Designing a minibinder against a betaproteobacterial glutaredoxin

The target is glutaredoxin from Betaproteobacteria: MYTSNFCPYCTHAEKLLNKKGLNNINKIFIDKSQDDLLQMIEITGRRTVPQIFINDQHIGGFDDLRKFDQSGELDKVISNSTI

The starting binder is: GETYEYEYKLRMQALQIVDFVMKMASEYGEETLEEALEVLQDSASREGNFTIRRREEEDSEILLALELIDKNGNVRAKIRIYRDGRSEMRFLPQ

Predicted structure:
């Protein structure tokens, strides 16, 4: 997950993932590294945090994650990854 | 200086707080505000620049009232978010 030092949406995304049992989230702080910011933009085409990846799939930002969860797709991905 | 940078940063963070609260209330309902407050407090704790305290207000038109408190315990900002979508911010010197 690409994040920044103060990011309520990033914190909320992490809490959602924690509730689903995903507690080992690799966080990349784009406010601490311009190279990481540039890499995020190159990979996603987006300049905002959060940017969330599960099994190398780009889920998107917080709204995208919430929709992914509401559709049931997040539960499917977690079930396949945790087994 | 550092004081100017702190105050500018705090103002930007206060705007992010208002935006987050208003989005949570409008898109996901007022029942999510307790979760939103917990998220804000955790986010501020991770940043380490201020803490967030909820204030109780008698005015029923106030959706959420917050104080941003620096490392020395001084209130540096007061935020009121109203049910009609208005917000008020007051920034206080140390």
């Amino acid at each position: 997950m690409y994040t920044s030092n103060f990011c309520p949406y990033c914190t909320h995304a992490e809490k959602l993932l924690n509730k689903k049992g995903l507690n080992n989230i690799n966080k990349i702080f784009i406010d601490k590294s311009q190279d990481d910011l540039l890499q995020m933009i190159e990979i996603t085409g987006r300049r905002t945090v959060p940017q969330i990846f599960i099994n190398d799939q780009h889920i998107g930002g917080f709204d995208d994650l919430r929709k992914f969860d509401q559709s049931g797709e997040l539960d499917k991905v977690i079930s396949n990854s945790t087994i | 200086g550092e004081t100017y940078e702190y105050e500018y940063k705090l103002r930007m963070q206060a705007l992010q707080i208002v935006d987050f609260v208003m989005k949570m209330a409008s898109e996901y309902g007022e029942e999510t505000l307790e979760e939103a407050l917990e998220v804000l407090q955790d986010s501020a704790s991770r940043e380490g620049n201020f803490t967030i305290r909820r204030r109780e207000e008698e005015d029923s038109e106030i959706l959420l009232a917050l104080e941003l408190i620096d490392k020395n315990g001084n209130v540096r900002a007061k935020i009121r978010i109203y049910r009609d979508g208005r917000s008020e911010m007051r920034f206080l010197p140390q």

All structures and binding outcomes here are computed predictions, with no experimental measurements behind them.

1. What Q13->E/L40->Y does, basically, is cut predicted binding sharply. In the starting design, Q13 on the binder's first helix rests against target F6, and L40 on its second helix meets target P8. The mutant cannot be placed on the target with confidence, so there are no new contacts to read. A charge beside a phenyl ring could be costly, as could a bulkier side chain against the proline, but the two effects cannot be separated. The starting design remains the running best.

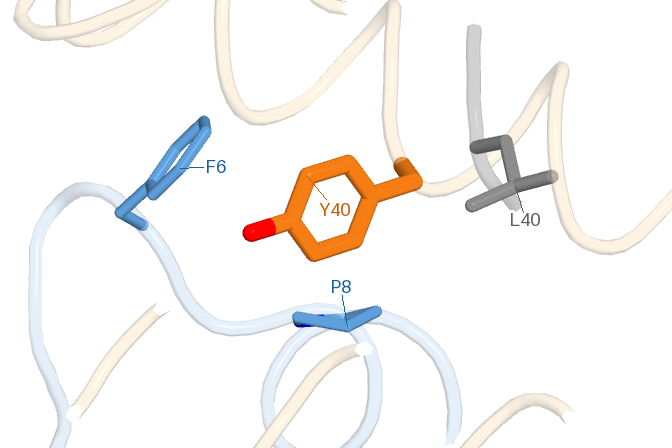
The L40->Y swap near target F6 and P8, with the old side chain in gray, the new one in orange and target residues in blue. In every panel, a dashed line is a polar contact in that particular model; only those that persist from model to model count as bonds in the text.

2. Following R46->Y, the modelled complex is less stable. The binder's loop residue R46 forms a salt bridge with target E14, while sitting near the like charge of target K27. Tyrosine gives up the bridge and only grazes K27. Binder A44 picks up target F6, but binder E47 loses that ring, and the salt bridge from binder E35 to target K19 goes too. Relieving the repulsion apparently does not pay for these losses, and R46 stays.

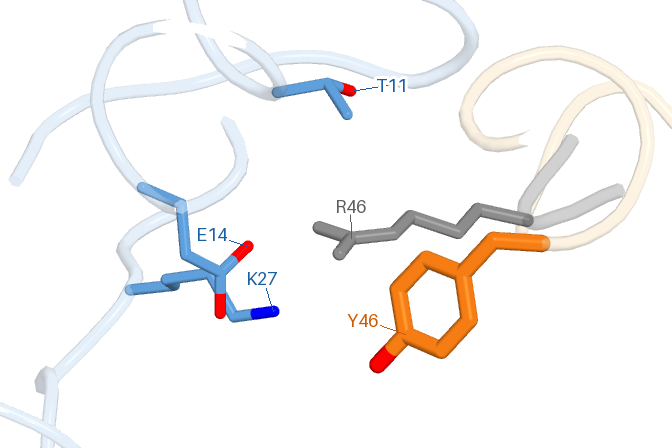
R46->Y, shown with target T11, E14 and K27.

3. Here's my read on R46->K/E58->D: probably a loss in predicted affinity. Both swaps preserve charge, yet the mutant has no reliable docked position. Binder E58 lies in a loop with no lasting hold on the target, so suspicion falls on position 46, where lysine lacks arginine's broad, hydrogen-bonding guanidinium group. Still, an effect of D58 on the binder's own fold cannot be excluded. Neither swap is kept.

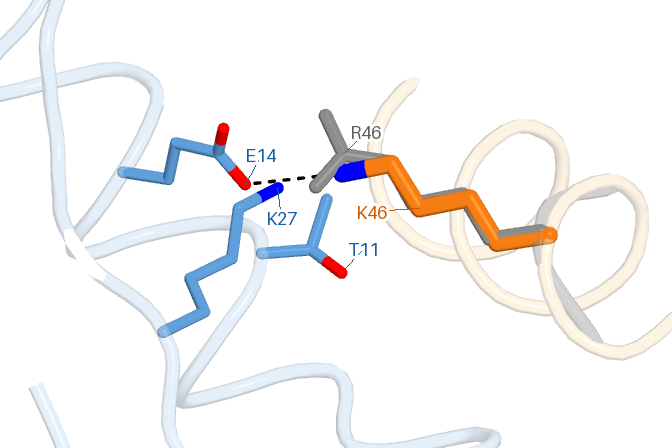
R46->K beside target T11, E14 and K27.

4. The binder with F20->P/L40->V is predicted to underperform the running best by a wide margin. F20, on the binder's first helix, lies across target P8, Y9 and H12, and binder L40 also covers P8. The prediction settles on no dependable arrangement for the mutant. Proline removes the aromatic ring and tends to break a helix, while valine shortens the reach toward P8. Either could contribute, and both are dropped.

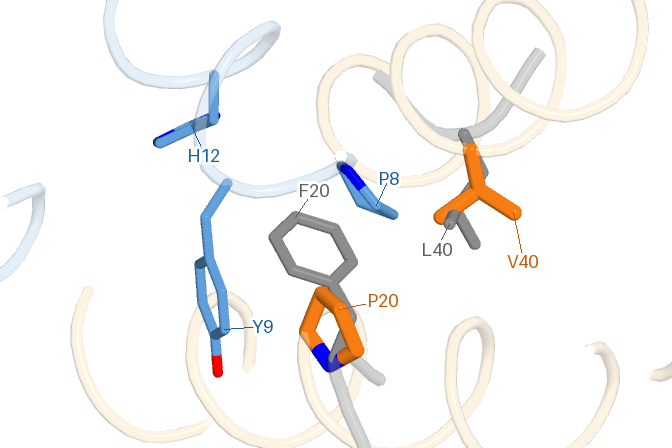
F20->P/L40->V, with target P8, Y9 and H12.

5. Once D19->N is introduced, binding is expected to decrease relative to the running best. D19, on the binder's first helix, hydrogen-bonds to target Y9. Asparagine is nearly the same size and can also form hydrogen bonds, but the mutant's position on the target is uncertain. My inference is that the charge matters, since a carboxylate is a stronger acceptor for a tyrosine hydroxyl than a neutral amide is. D19 is retained.

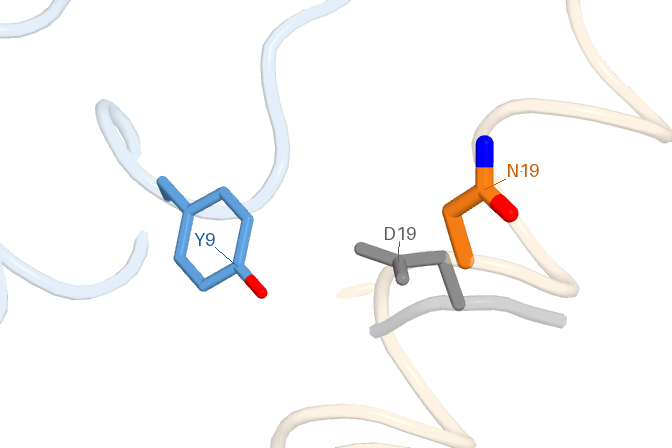
D19->N next to target Y9.

6. What F20->Y does, basically, is boost predicted binding. The ring still lies against target P8 and Y9, and what was simple packing with target H12 becomes a hydrogen bond. Binder Q16 and E47 also gain hydrogen bonds to the backbone of target F6. Tyrosine seems well matched to this patch, offering a flat face to the proline and the aromatic ring and a polar tip to the histidine. This mutant becomes the running best.

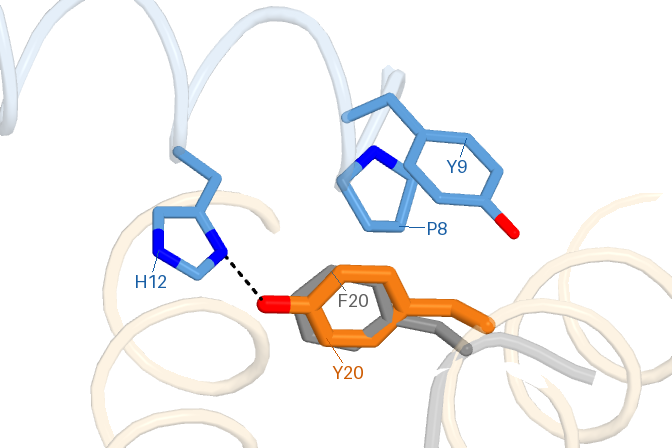
F20->Y among target P8, Y9 and H12.

7. Following Y20->K, the complex is predicted to be far less stable. The swap removes the ring that covers target P8 and Y9 and bonds to H12, and no trustworthy binding geometry emerges for the lysine. Although lysine is long and can donate hydrogen bonds, its thin, flexible chain is probably a poor substitute for an aromatic face, and it brings a charge to a largely nonpolar patch. Y20 stays.

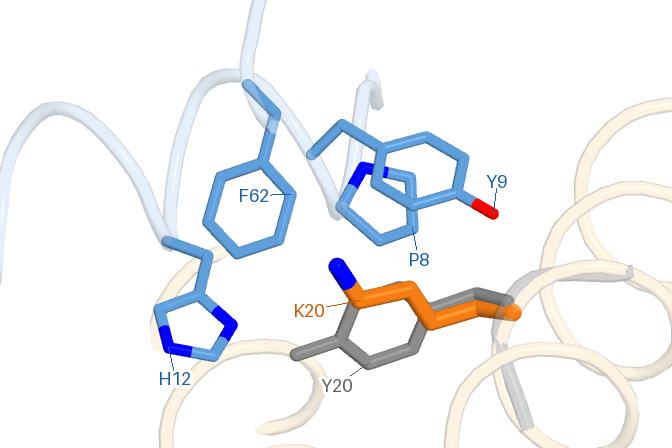
Y20->K, with the mutant laid onto the earlier design's pose, near target P8, Y9, H12 and F62.

8. Here's my read on Q13->F: affinity probably falls, going by the prediction. The new phenylalanine touches target F6, just as the glutamine does, but the neighbors rearrange. Binder K9, Q16 and D42 gain contacts with target F6, P8 and K15, respectively, while binder I17 and S43 both lose F6. Pairing aromatic rings looks attractive, but here the extra bulk may displace residues that already fit around F6. The swap is discarded.

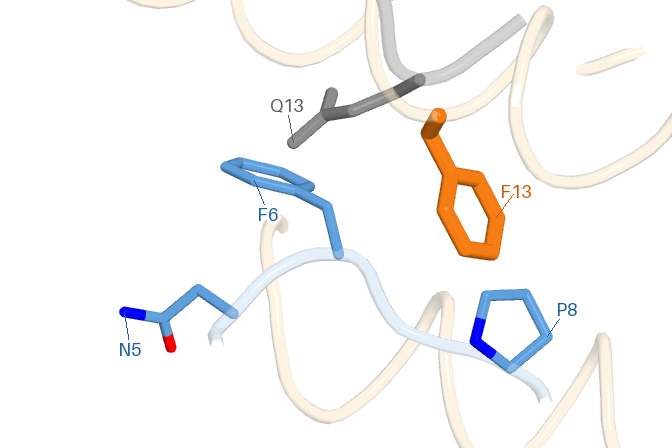
Q13->F alongside target N5, F6 and P8.

9. The binder with Y20->D/S43->T falls far short of the running best in predicted binding. Besides giving up the Y20 ring, it alters S43 on the binder's second helix, which nestles against target F6 and T11 and hydrogen-bonds to T11. The mutant's placement is too doubtful to assign contacts. A short, charged aspartate in place of the ring could well account for the drop, so this says little about whether threonine alone would be tolerated. Neither swap goes forward.

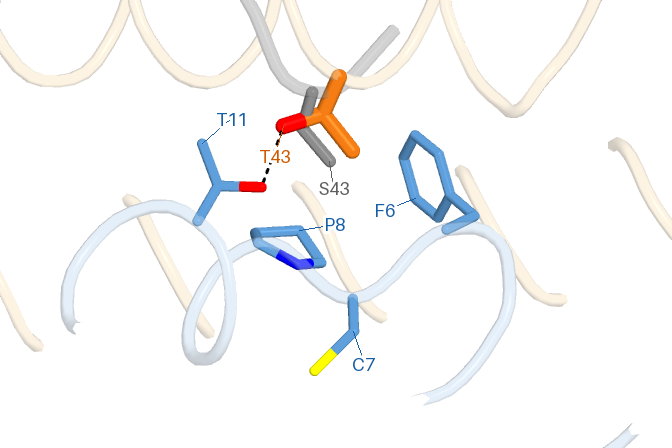
S43->T, shown with target F6, C7, P8 and T11.

10. With S43->F, binding is expected to decrease relative to the running best. Phenylalanine reaches target F6, C7 and P8 but surrenders the serine's hydrogen bond to T11. Binder Q16, Y28 and D42 gain contacts with target P8, F62 and K15, respectively. Meanwhile the binder's first helix loses the I17 contact with target F6, the D19 hydrogen bond to target Y9 and the K23 salt bridge to target D63. The large ring may be wedging the partners out of register, and serine is kept.

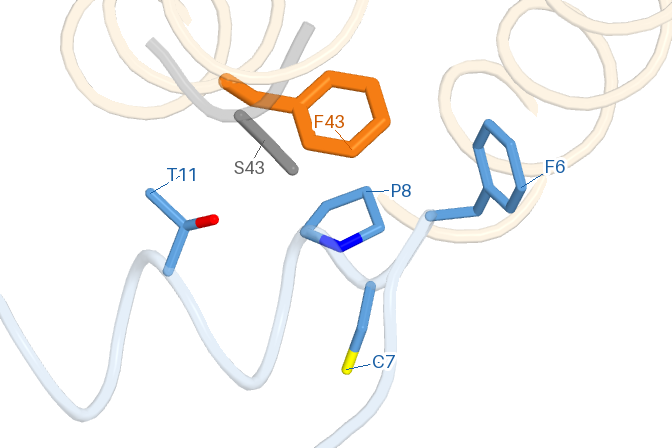
S43->F against target F6, C7, P8 and T11.

11. What E35->V/L40->E does, basically, is greatly reduce predicted binding. On the binder's second helix, E35 touches and hydrogen-bonds to target H12 and forms a salt bridge with target K19, while L40 covers target P8. No convincing complex is found for the mutant. Valine cannot make those polar bonds, and glutamate puts a charge against the nonpolar proline, though I cannot apportion the loss between them. The running best is unchanged.

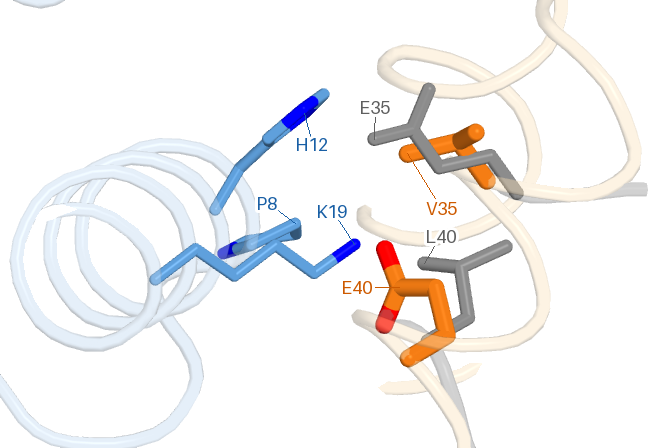
E35->V/L40->E, with target P8, H12 and K19.

12. Following E47->P, the modelled complex is more stable. In this binder loop, glutamate touches target N5 and F6 and hydrogen-bonds to the F6 backbone; proline keeps only the main-chain hydrogen bond to N5. Binder D42, A44 and R46 gain contacts with target K15, F6 and N5, respectively. Binder F50 loses target F6, E35 loses its hydrogen bond to target H12, and R46 loses its bridge to target E14, which evidently is dispensable here. The contacts alone don't explain the gain, but proline may stiffen the loop in a useful shape. This is the new running best, carrying Y20 and P47.

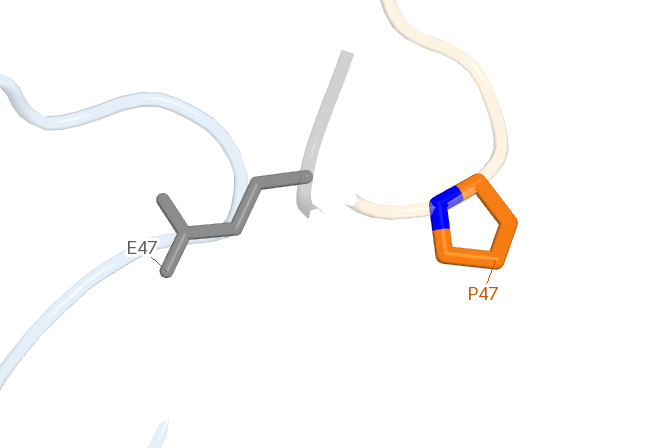
E47->P, with the earlier binder laid onto the mutant's pose and no target residue close enough to be drawn.

13. Here's my read on I17->E: the prediction points to a loss in affinity. Position 17, on the binder's first helix, contacts target F6 with either side chain, and the only other change is that binder S43 loses its packing against target T11. The likely cost is chemical: isoleucine gives the phenyl ring a nonpolar neighbor, whereas glutamate brings a carboxylate that prefers water. I17 stays.

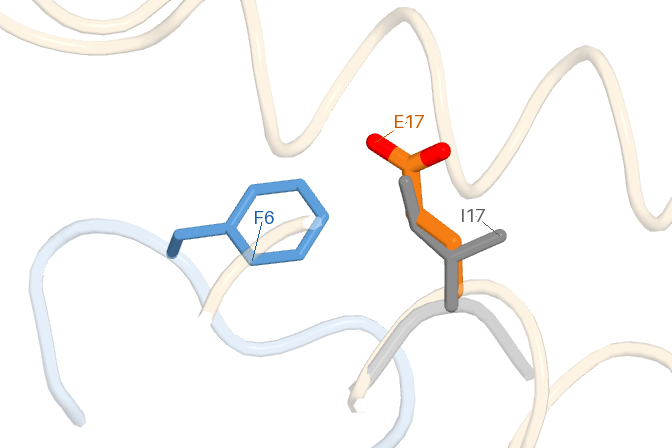
I17->E beside target F6.

14. The binder with Y28->R/N49->Q is predicted to underperform the running best. Both positions are in binder loops. Y28 leans on target R66, whereas arginine only brushes target H12. N49 hydrogen-bonds to the side chain and backbone of target N5 and touches F6; the longer glutamine merely rests against N5. Binder P47 loses its bond to N5, S43 loses the target's C7 backbone and its packing with T11, and K23 ends up near the like-charged target R66. The disrupted hydrogen bonding is a plausible cause, but neither swap is tested alone. Both are dropped.

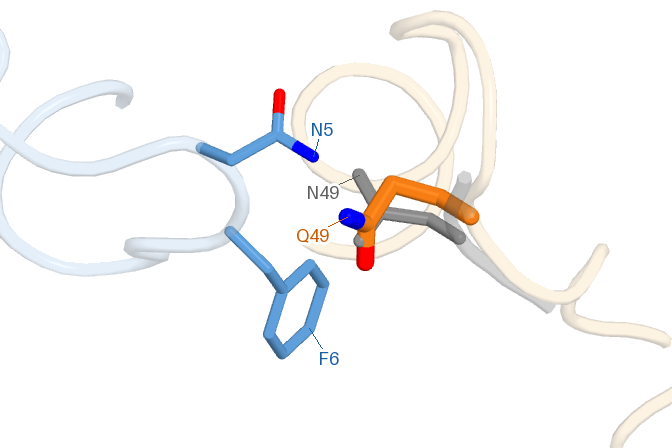
N49->Q near target N5 and F6.

15. With E27->P/E38->Q, binding is expected to increase relative to the running best. Binder E27, in the loop after the first helix, sits close to the like charge of target D63, and E38 on the second helix only skims target K15. Neither replacement makes a persistent contact. Binder M24 gains target Y9 and R66, and binder E31 gains target H12, while binder Y28 lets go of R66. Removing the repulsion and reshaping the loop may let M24 settle in, although the credit belongs to the pair. Both swaps join the running best.

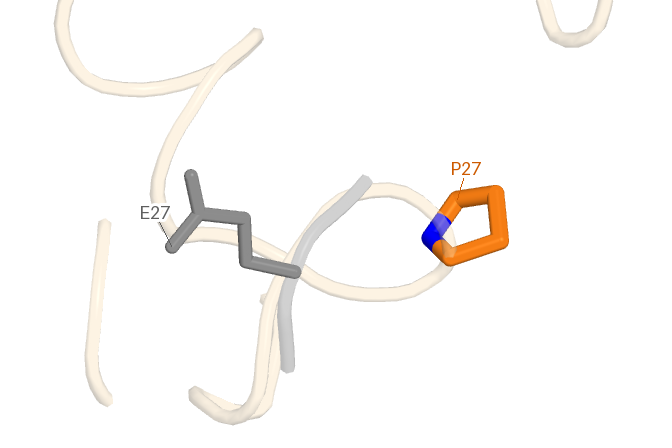
E27->P, with the earlier binder laid onto the mutant's pose and no target residue near enough to be drawn.

16. What Y20->T does, basically, is weaken predicted binding severely. Threonine still touches target P8 but no longer reaches Y9 or H12. Binder M24 gains H12 and loses target F62, and both the binder's D19 hydrogen bond to target Y9 and its K23 salt bridge to target D63 disappear. A hydroxyl is apparently not enough without a ring to span the patch and support the neighboring contacts. Y20 is retained.

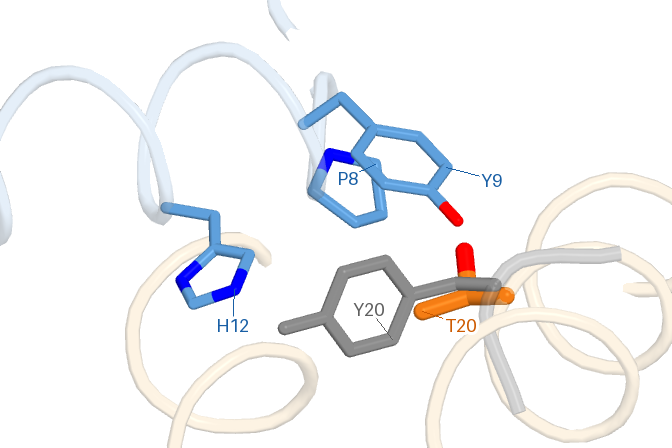
Y20->T, shown with target P8, Y9 and H12.

The best design overall is the mutant from paragraph 15, which carries F20->Y/E27->P/E38->Q/E47->P. It has a confidently modelled interface and is predicted to bind far better than the starting design.

Its sequence is: GETYEYEYKLRMQALQIVDYVMKMASPYGEETLEEALQVLQDSASRPGNFTIRRREEEDSEILLALELIDKNGNVRAKIRIYRDGRSEMRFLPQ

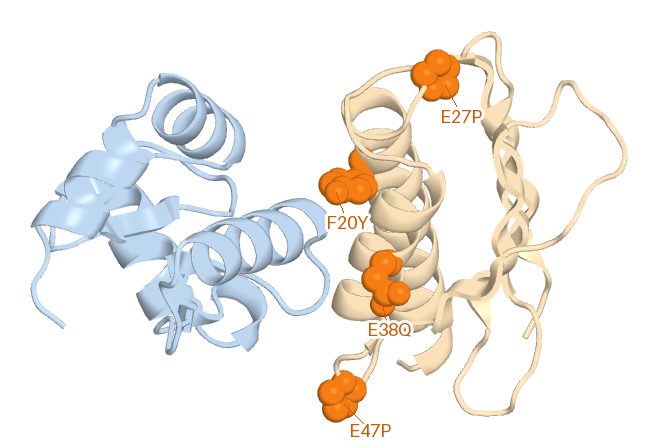
The whole final complex, with the target in pale blue, the binder in pale orange and the side chains that differ from the start as orange spheres.

For this target, the predictions favor a binder that closely covers F6, P8, Y9 and H12. The clearest preference is for an aromatic residue at binder position 20, with tyrosine ahead of phenylalanine, probably because it also hydrogen-bonds to target H12. Around target F6, they favor the moderate bulk of binder Q13, a nonpolar I17 and a small, polar S43 that bonds to target T11 and the C7 backbone. Binder V39 and L40 supply nonpolar cover for target P8, although L40 is only ever changed alongside another residue.

Polar contacts frame this patch in the best model: binder D19 with target Y9, binder K23 with target D63, binder D42 with target K15, and binder R46 and N49 with target N5. Of these, single swaps support keeping D19 and R46. The predictions also favor proline at binder loop position 47 and, as a pair, P27 and Q38, which leave no acid at position 27 to face target D63. They argue against a nonaromatic residue at binder position 20, a charge at 17, and bulky rings at 13, 43 or 46, where the contacts gained come at the expense of existing ones.